Designing a minibinder against an Aspergillus DUF7770 protein

The surface this binder covers is a set of strands, bordered by loops and a short stretch of helix, where hydrophobic side chains lie among polar and charged ones. It belongs to a DUF7770 domain-containing protein from Aspergillus, and the sequence used may be just one domain of it. All structures and binding effects here, however plausible, are computed rather than measured.

Target sequence: MSTQQRPFTPIQYIPAKEKDSILNLPISTLSAVAHEPLPKGGNHWSIYLSTSDTDYIRLDMTPSYTVPATVNPGGSKGTLIVSRVDDLRLDTATKVVPLDVRGGLKVIDFVDLLVKEKRYLYEFNDAGQGCRFWVHHQIGLFWDEGLIVDSGQVEEARRAILVMYPEMVEYGLVVGEYYS

Starting binder, 72 residues: SEKFKKKFKKLKKLLKNDPDKALDILEKAVDEGEEDAESLYLELPLFVSSNTLKNKKQKKKFDKIMEKIIKQ

Here is the predicted structure of the unmutated complex.
Amino acid sequence: MSTQQRPFTPIQYIPAKEKDSILNLPISTLSAVAHEPLPKGGNHWSIYLSTSDTDYIRLDMTPSYTVPATVNPGGSKGTLIVSRVDDLRLDTATKVVPLDVRGGLKVIDFVDLLVKEKRYLYEFNDAGQGCRFWVHHQIGLFWDEGLIVDSGQVEEARRAILVMYPEMVEYGLVVGEYYS
Amino acid sequence: SEKFKKKFKKLKKLLKNDPDKALDILEKAVDEGEEDAESLYLELPLFVSSNTLKNKKQKKKFDKIMEKIIKQ
């Protein structure tokens, strides 16, 4: 039985049946969030879009484990997971950096930009590393396109991503690769 | 919520100590449509790495579980 012959889909929605409703949700703020360090060091970072006081849509770039990279030697293709999550996901956060958004934005405004700029076509290195660079890079994109509006918050977030929490030790970015 | 935290802590610990059993439990929860199954799966990538999933069989099972969640 070969499950690895199915087409790879680089964006996934969870729940999949709620894709359209997810994309239509208004956003009140964006947060860059670090979770506990991985066994080899470095925090996993994700982007959280607040849709209410208790609910979020998470934009999470994570490696697939069975889909090999085509441009990053020994690596793997990443999946951008767009999912409903609730406020309990922040219980495991070791750092949260809020990023004020322009008024009137919805989830689709962020996702469409990532798709337009091919930012979802991403590959991790052979150690499964690359999420911190991805988040760092998309924060820059969101600032350049005016979706997030406070330059001090942008600087704080991009600086925070360069540090391992909770120890506050500098930790260089491992760069992944985009493909086409 | 507090029930979810207990399930997550238990599953995270089991994934470290016995990945095959943890994946079987998670797959069964997904197959049975348990309320928390998708949420548990979504949180595990925060702690899963090549050091957590030790072999191709475990990696294939983890990806298979994602496929099941997406097809729901």
């Amino acid at each position: 039985m070969s499950t690895q012959q199915r087409p790879f889909t680089p964006i996934q929605y969870i729940p999949a049946k709620e894709k359209d409703s997810i994309l239509n949700l208004p956003i009140s703020t964006l947060s860059a969030v670090a979770h506990e360090p991985l066994p080899k060091g470095g925090n996993h970072w994700s982007i959280y879009l607040s849709t209410s006081d208790t609910d979020y849509i998470r934009l999470d770039m994570t490696p697939s484990y069975t889909v090999p990279a085509t441009v990053n030697p020994g690596g793997s293709k990443g999946t951008l997971i767009v999912s409903r999550v609730d406020d309990l996901r922040l219980d495991t956060a070791t750092k949260v950096v809020p990023l004020d958004v322009r008024g009137g934005l919805k989830v689709i405004d962020f996702v469409d930009l990532l798709v337009k700029e091919k930012r979802y076509l991403y590959e991790f290195n052979d150690a499964g590393q690359g999420c911190r660079f991805w988040v760092h890079h998309q924060i820059g994109l969101f600032w350049d396109e005016g979706l997030i509006v406070d330059s001090g918050q942008v600087e704080e977030a991009r600086r925070a991503i360069l540090v391992m929490y909770p120890e506050m030790v500098e930790y260089g970015l491992v760069v992944g690769e985009y493909y086409s | 919520s507090e029930k979810f935290k207990k399930k997550f802590k238990k599953l995270k610990k089991l994934l470290k100590n016995d990945p095959d059993k943890a994946l079987d439990i998670l797959e069964k929860a997904v197959d049975e449509g348990e309320e928390d199954a998708e949420s548990l799966y979504l949180e595990l990538p925060l702690f899963v790495s090549s050091n957590t999933l030790k072999n191709k069989k475990q990696k294939k099972k983890f990806d298979k579980i994602m496929e099941k969640i997406i097809k729901q």

The binder makes contact mainly through helix 3, helix 4 and the loop between them. Each trial alters the incumbent, the best design so far, and is compared with it. Changes carry forward only when the variant becomes the new incumbent.

Trial 1. The change is proline in place of Glu67, a residue of binder helix 4 that lies against target Arg6 and forms a salt bridge with it. With this proline, the modelled complex seems more loosely bound. No reliable binding pose emerges, so the reason must be inferred: proline removes the negative charge and also lacks the backbone NH that a helix uses for hydrogen bonding.

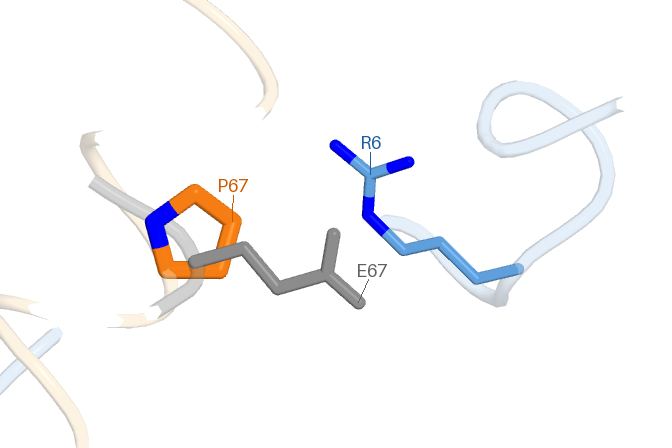
Proline in place of binder Glu67, laid onto the earlier design's pose, with the old side chain gray, the new one orange and target Arg6 blue. Dashes in these pictures mark polar contacts in a single prediction; only those that persist from model to model count as bonds in the text.

Trial 2. Next is methionine in place of Lys59, which rests on target Tyr65 from binder helix 4. If tested, this variant is expected to come out behind the incumbent. Its position on the target is uncertain. Methionine keeps a long, flexible chain but drops the charge, which suggests that a nonpolar surface alone is not enough here.

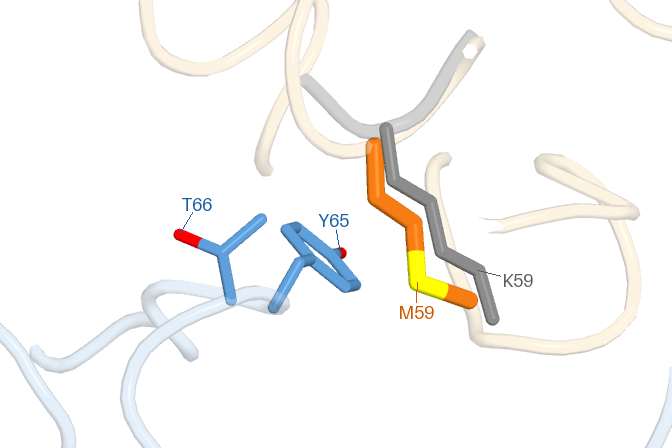
Methionine in place of binder Lys59, with target Tyr65 and Thr66.

Trial 3. Binder helix 3 takes arginine in place of Glu38, which touches target Ile14, and asparagine in place of Phe47, which touches target Glu36. As long as both are included, the binder is predicted to underperform the incumbent. The new contacts cannot be established. The charge reversal, the loss of the aromatic ring or both could be responsible.

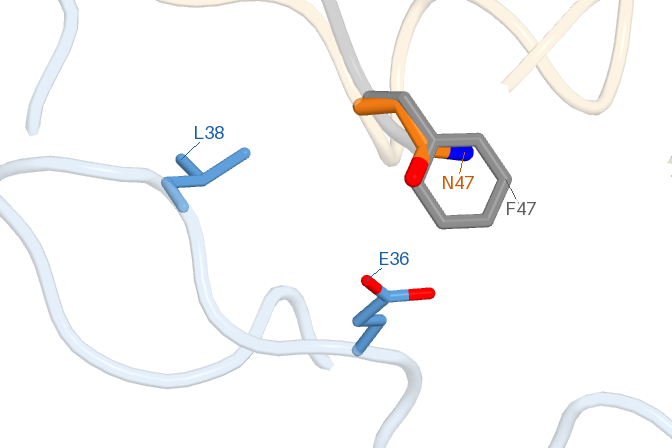
Asparagine in place of binder Phe47, with target Glu36 and Leu38.

Trial 4. The binder receives phenylalanine in place of Leu42, a helix 3 residue that sits against target Ile14 and Ser83 and hydrogen-bonds through its backbone to target Arg58. On the prediction, I'd call this a loser for binding the target. There is no trustworthy pose to inspect, but the rigid ring may fit poorly in a space that accommodates leucine.

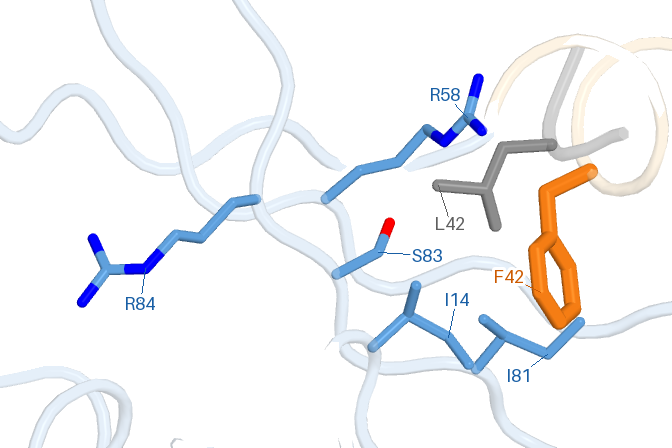
Phenylalanine in place of binder Leu42, with target Ile14, Arg58, Ile81 and Ser83.

Trial 5. This variant has aspartate in place of Ser1, at the binder's amino terminus, and lysine in place of Phe4, in helix 1. Neither original residue touches the target consistently. With the pair, the computed complex seems more loosely bound. Its arrangement is unresolved, and the earlier contacts do not explain the result.

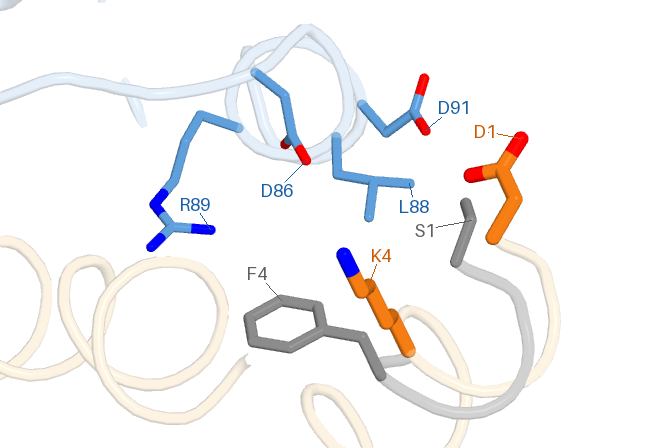
Aspartate in place of binder Ser1 and lysine in place of Phe4, with target Asp86, Leu88, Arg89 and Asp91.

Trial 6. Binder helix 4 now carries asparagine in place of Lys59, the lysine lying on target Tyr65. In a test, the prediction says, it should finish behind the incumbent. Where the variant sits is unclear. Asparagine may be too short to cover the ring, though the methionine result implies that reach is not the only requirement.

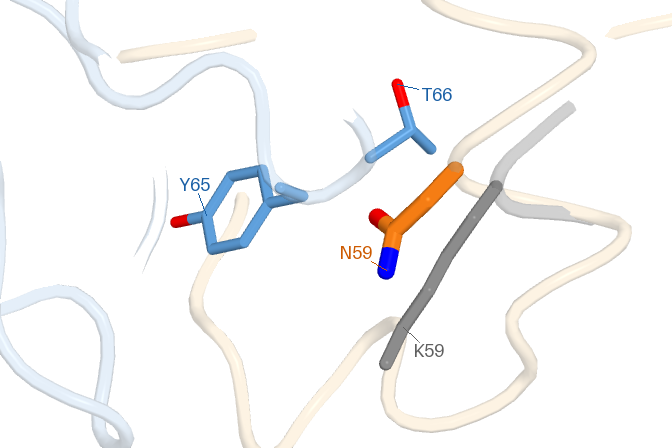
Asparagine in place of binder Lys59, with target Tyr65 and Thr66.

Trial 7. The binder takes isoleucine in place of Ser1, which has no lasting target contact, and tryptophan in place of Glu67, the salt-bridge partner of target Arg6. While it carries both, it is expected to bind less well than the incumbent. No dependable pose is found. Losing the glutamate is a plausible cause, shared with trial 1, but the two changes cannot be separated.

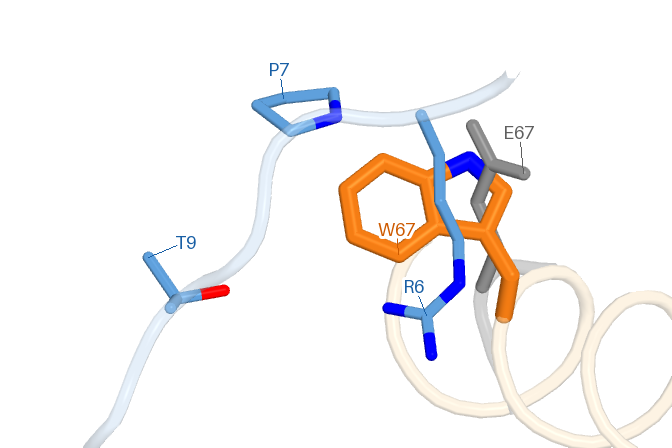
Tryptophan in place of binder Glu67, with target Arg6, Pro7 and Thr9.

Trial 8. The change is arginine in place of Ser49, which brushes target Pro39 and Tyr65 from the binder loop after helix 3. I'd call this a predicted loser for binding. The arginine cannot be located with confidence, but a long, charged side chain may be hard to accommodate so close to the target.

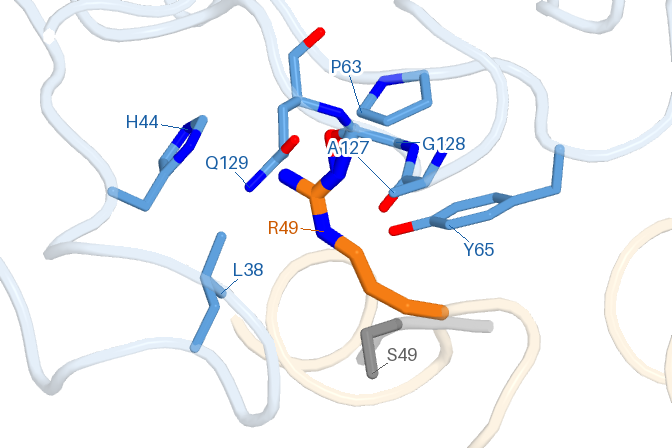
Arginine in place of binder Ser49, with target residues including Leu38, His44, Pro63 and Tyr65.

Trial 9. The binder has glycine in place of Ser1, which makes no consistent contact, and leucine in place of Met66, which lies against target Ile14 and Ile81 from helix 4. With these changes, the modelled complex seems more tightly bound, and both enter the incumbent. Gly1 still has no regular partner, and Leu66 only grazes target Ile14, so the contacts do not account for the gain. Leucine might stabilize the binder itself, but neither change can be credited alone.

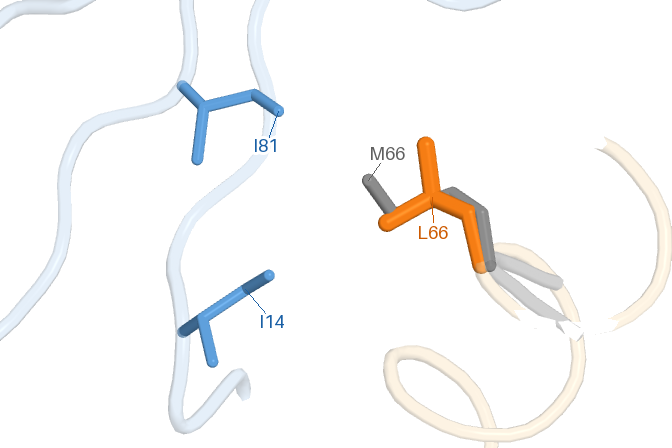
Leucine in place of binder Met66, with target Ile14 and Ile81.

Trial 10. Binder helix 4 takes arginine in place of Lys59, which leans on target Tyr65, and serine in place of Lys71, which just reaches target Arg6. If tested, the pair is predicted to come out behind the incumbent. With the pose uncertain and two changes made together, this trial cannot tell us which is responsible.

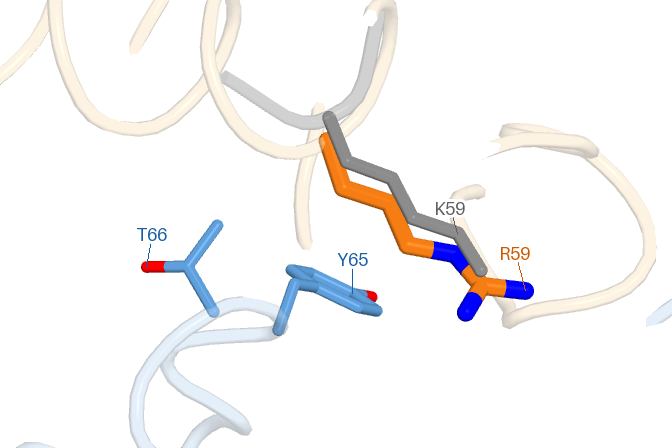
Arginine in place of binder Lys59, with target Tyr65 and Thr66.

Trial 11. The change is glutamate in place of Asn51, a binder loop residue in glancing contact with target Lys40. As long as it is included, the binder is expected to outbind the incumbent, so it carries forward. Glu51 settles against target Pro39 and Lys40 and forms a salt bridge with the lysine. The longer side chain probably supplies both the reach and the complementary charge that asparagine lacks.

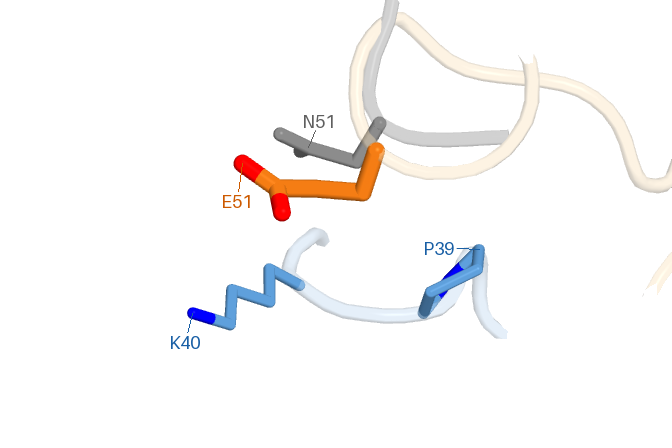
Glutamate in place of binder Asn51, with target Pro39 and Lys40.

Trial 12. Next is arginine in place of Phe62, whose side chain meets target Tyr65 from binder helix 4. Going by the computation, I'd call this a heavy loser for binding the target. No clear binding arrangement results. Phe62 is one of several binder residues gathered around that tyrosine, and a charged group that prefers water is probably a poor substitute for its nonpolar ring.

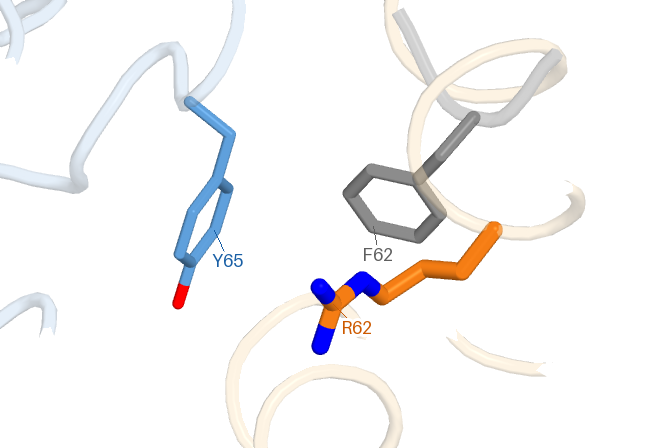
Arginine in place of binder Phe62, with target Tyr65.

Trial 13. Binder helix 4 has serine in place of Glu67, which in this incumbent only skims target Arg6. With serine, the predicted complex seems more loosely bound. Ser67 keeps no stable target contact. Elsewhere, binder Ser50 comes to rest on target Ala127, while binder Asp63 loses its packing against target Tyr65 and its hydrogen bonds to the backbone of Tyr65 and Thr66. The glutamate may therefore help seat helix 4, even when its own contact is light.

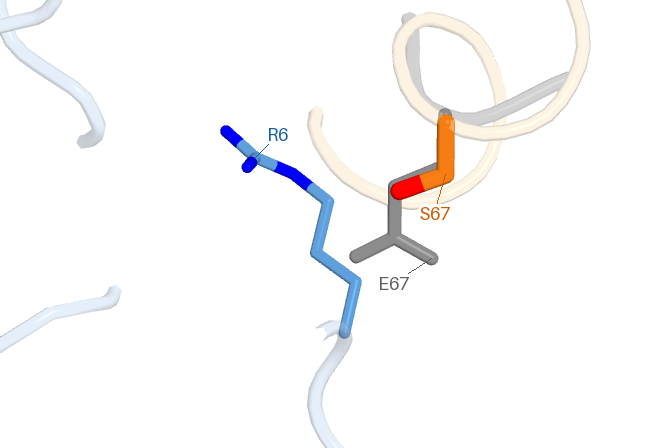
Serine in place of binder Glu67, with target Arg6.

Trial 14. The change is asparagine in place of Pro45, which lightly touches target His44, Asp60 and Thr62 from binder helix 3. If tested, it is predicted to come out far ahead of the incumbent, and it is kept. Asn45 hydrogen-bonds to target Thr62, while binder Leu42 loses its packing against target Ser83. An amide likely suits this polar patch better than proline's ring, and removing proline may also steady the helix.

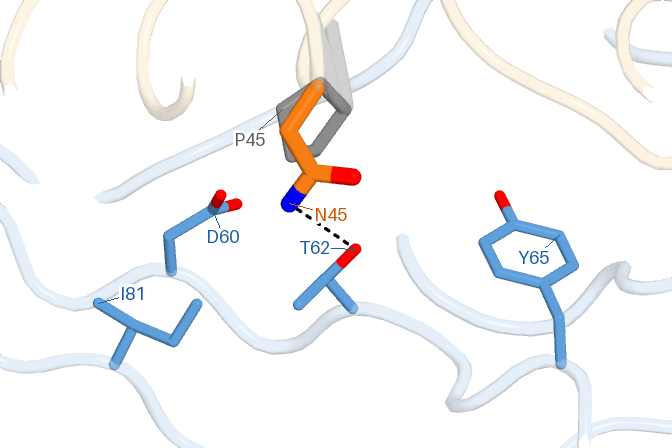
Asparagine in place of binder Pro45, with target Asp60, Thr62, Tyr65 and Ile81.

Trial 15. Here arginine in place of Lys59, the binder lysine against target Tyr65, appears alone. As long as it is included, the binder is expected to underperform the incumbent. Arg59 still lies on the tyrosine, and binder Leu42 regains target Ser83, so the contacts leave the loss unexplained. Positive charge alone appears insufficient, and lysine's particular shape may matter too.

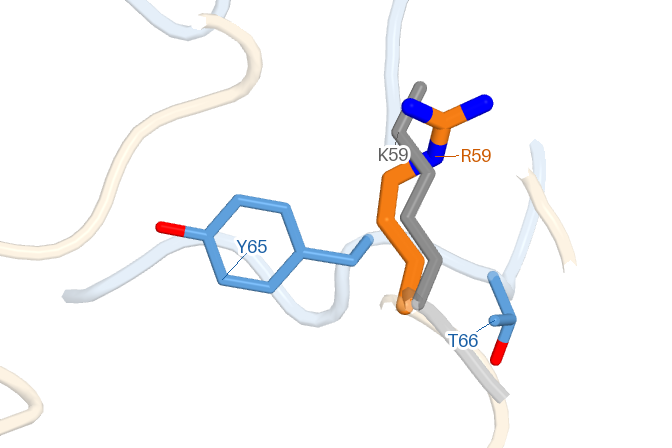
Arginine in place of binder Lys59, with target Tyr65 and Thr66.

Trial 16. Binder helix 1 takes histidine in place of Lys5 and histidine in place of Lys12. These lysines form salt bridges with target Asp91 and Glu36, respectively. I'd call the pair a loser for predicted binding. His5 hydrogen-bonds to target Asp87 instead, and His12 finds no lasting partner. Histidine is shorter and mostly uncharged at neutral pH, so the lost bridges are the likely cost, though each one's share is unknown.

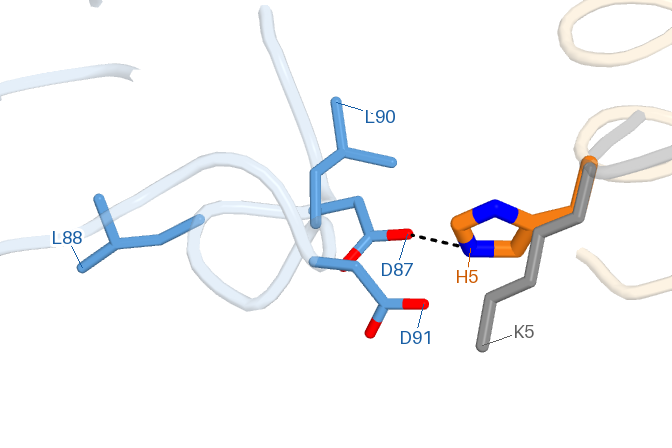
Histidine in place of binder Lys5, with target Asp87, Leu88, Leu90 and Asp91.

The best design overall comes from trial 14 and is predicted to bind far better than the start. It carries glycine in place of Ser1, asparagine in place of Pro45, glutamate in place of Asn51 and leucine in place of Met66.

Final binder: GEKFKKKFKKLKKLLKNDPDKALDILEKAVDEGEEDAESLYLELNLFVSSETLKNKKQKKKFDKILEKIIKQ

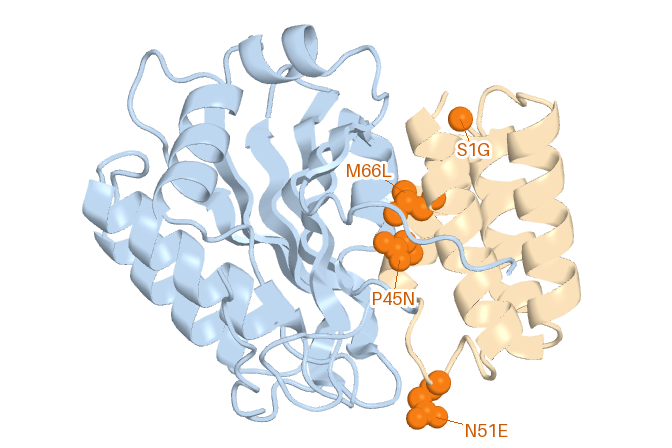
The whole final complex, with the target pale blue, the binder pale orange and the side chains that differ from the start as orange spheres.

The predictions favor a binder that surrounds target Tyr65. Binder Val48, Leu53, Lys59 and Phe62 lie against it, while Asp63 hydrogen-bonds to the target backbone there. Position 62 appears to need a nonpolar side chain such as phenylalanine, and at 59 lysine is preferred to methionine, asparagine and arginine. Binder Leu42 and Ile69 add aliphatic contact with target Ile14.

They also favor matched polar partners. The best-supported are binder Asn45 for target Thr62 and binder Glu51 for target Lys40, each introduced alone. In the final model, binder Glu43 pairs with target Arg58 and Arg89, binder Glu67 with target Arg6, and binder Lys5 and Lys12 with target Asp91 and Glu36. Binder Phe4, Phe8 and Phe47 add aromatic packing, although no trial isolates their contributions.

On this computed evidence, the binder should above all avoid arginine at 62 and proline at 45. The predictions also discourage phenylalanine at 42, arginine at 49, exchanging both Lys5 and Lys12 for histidine, and giving up the glutamate at 67.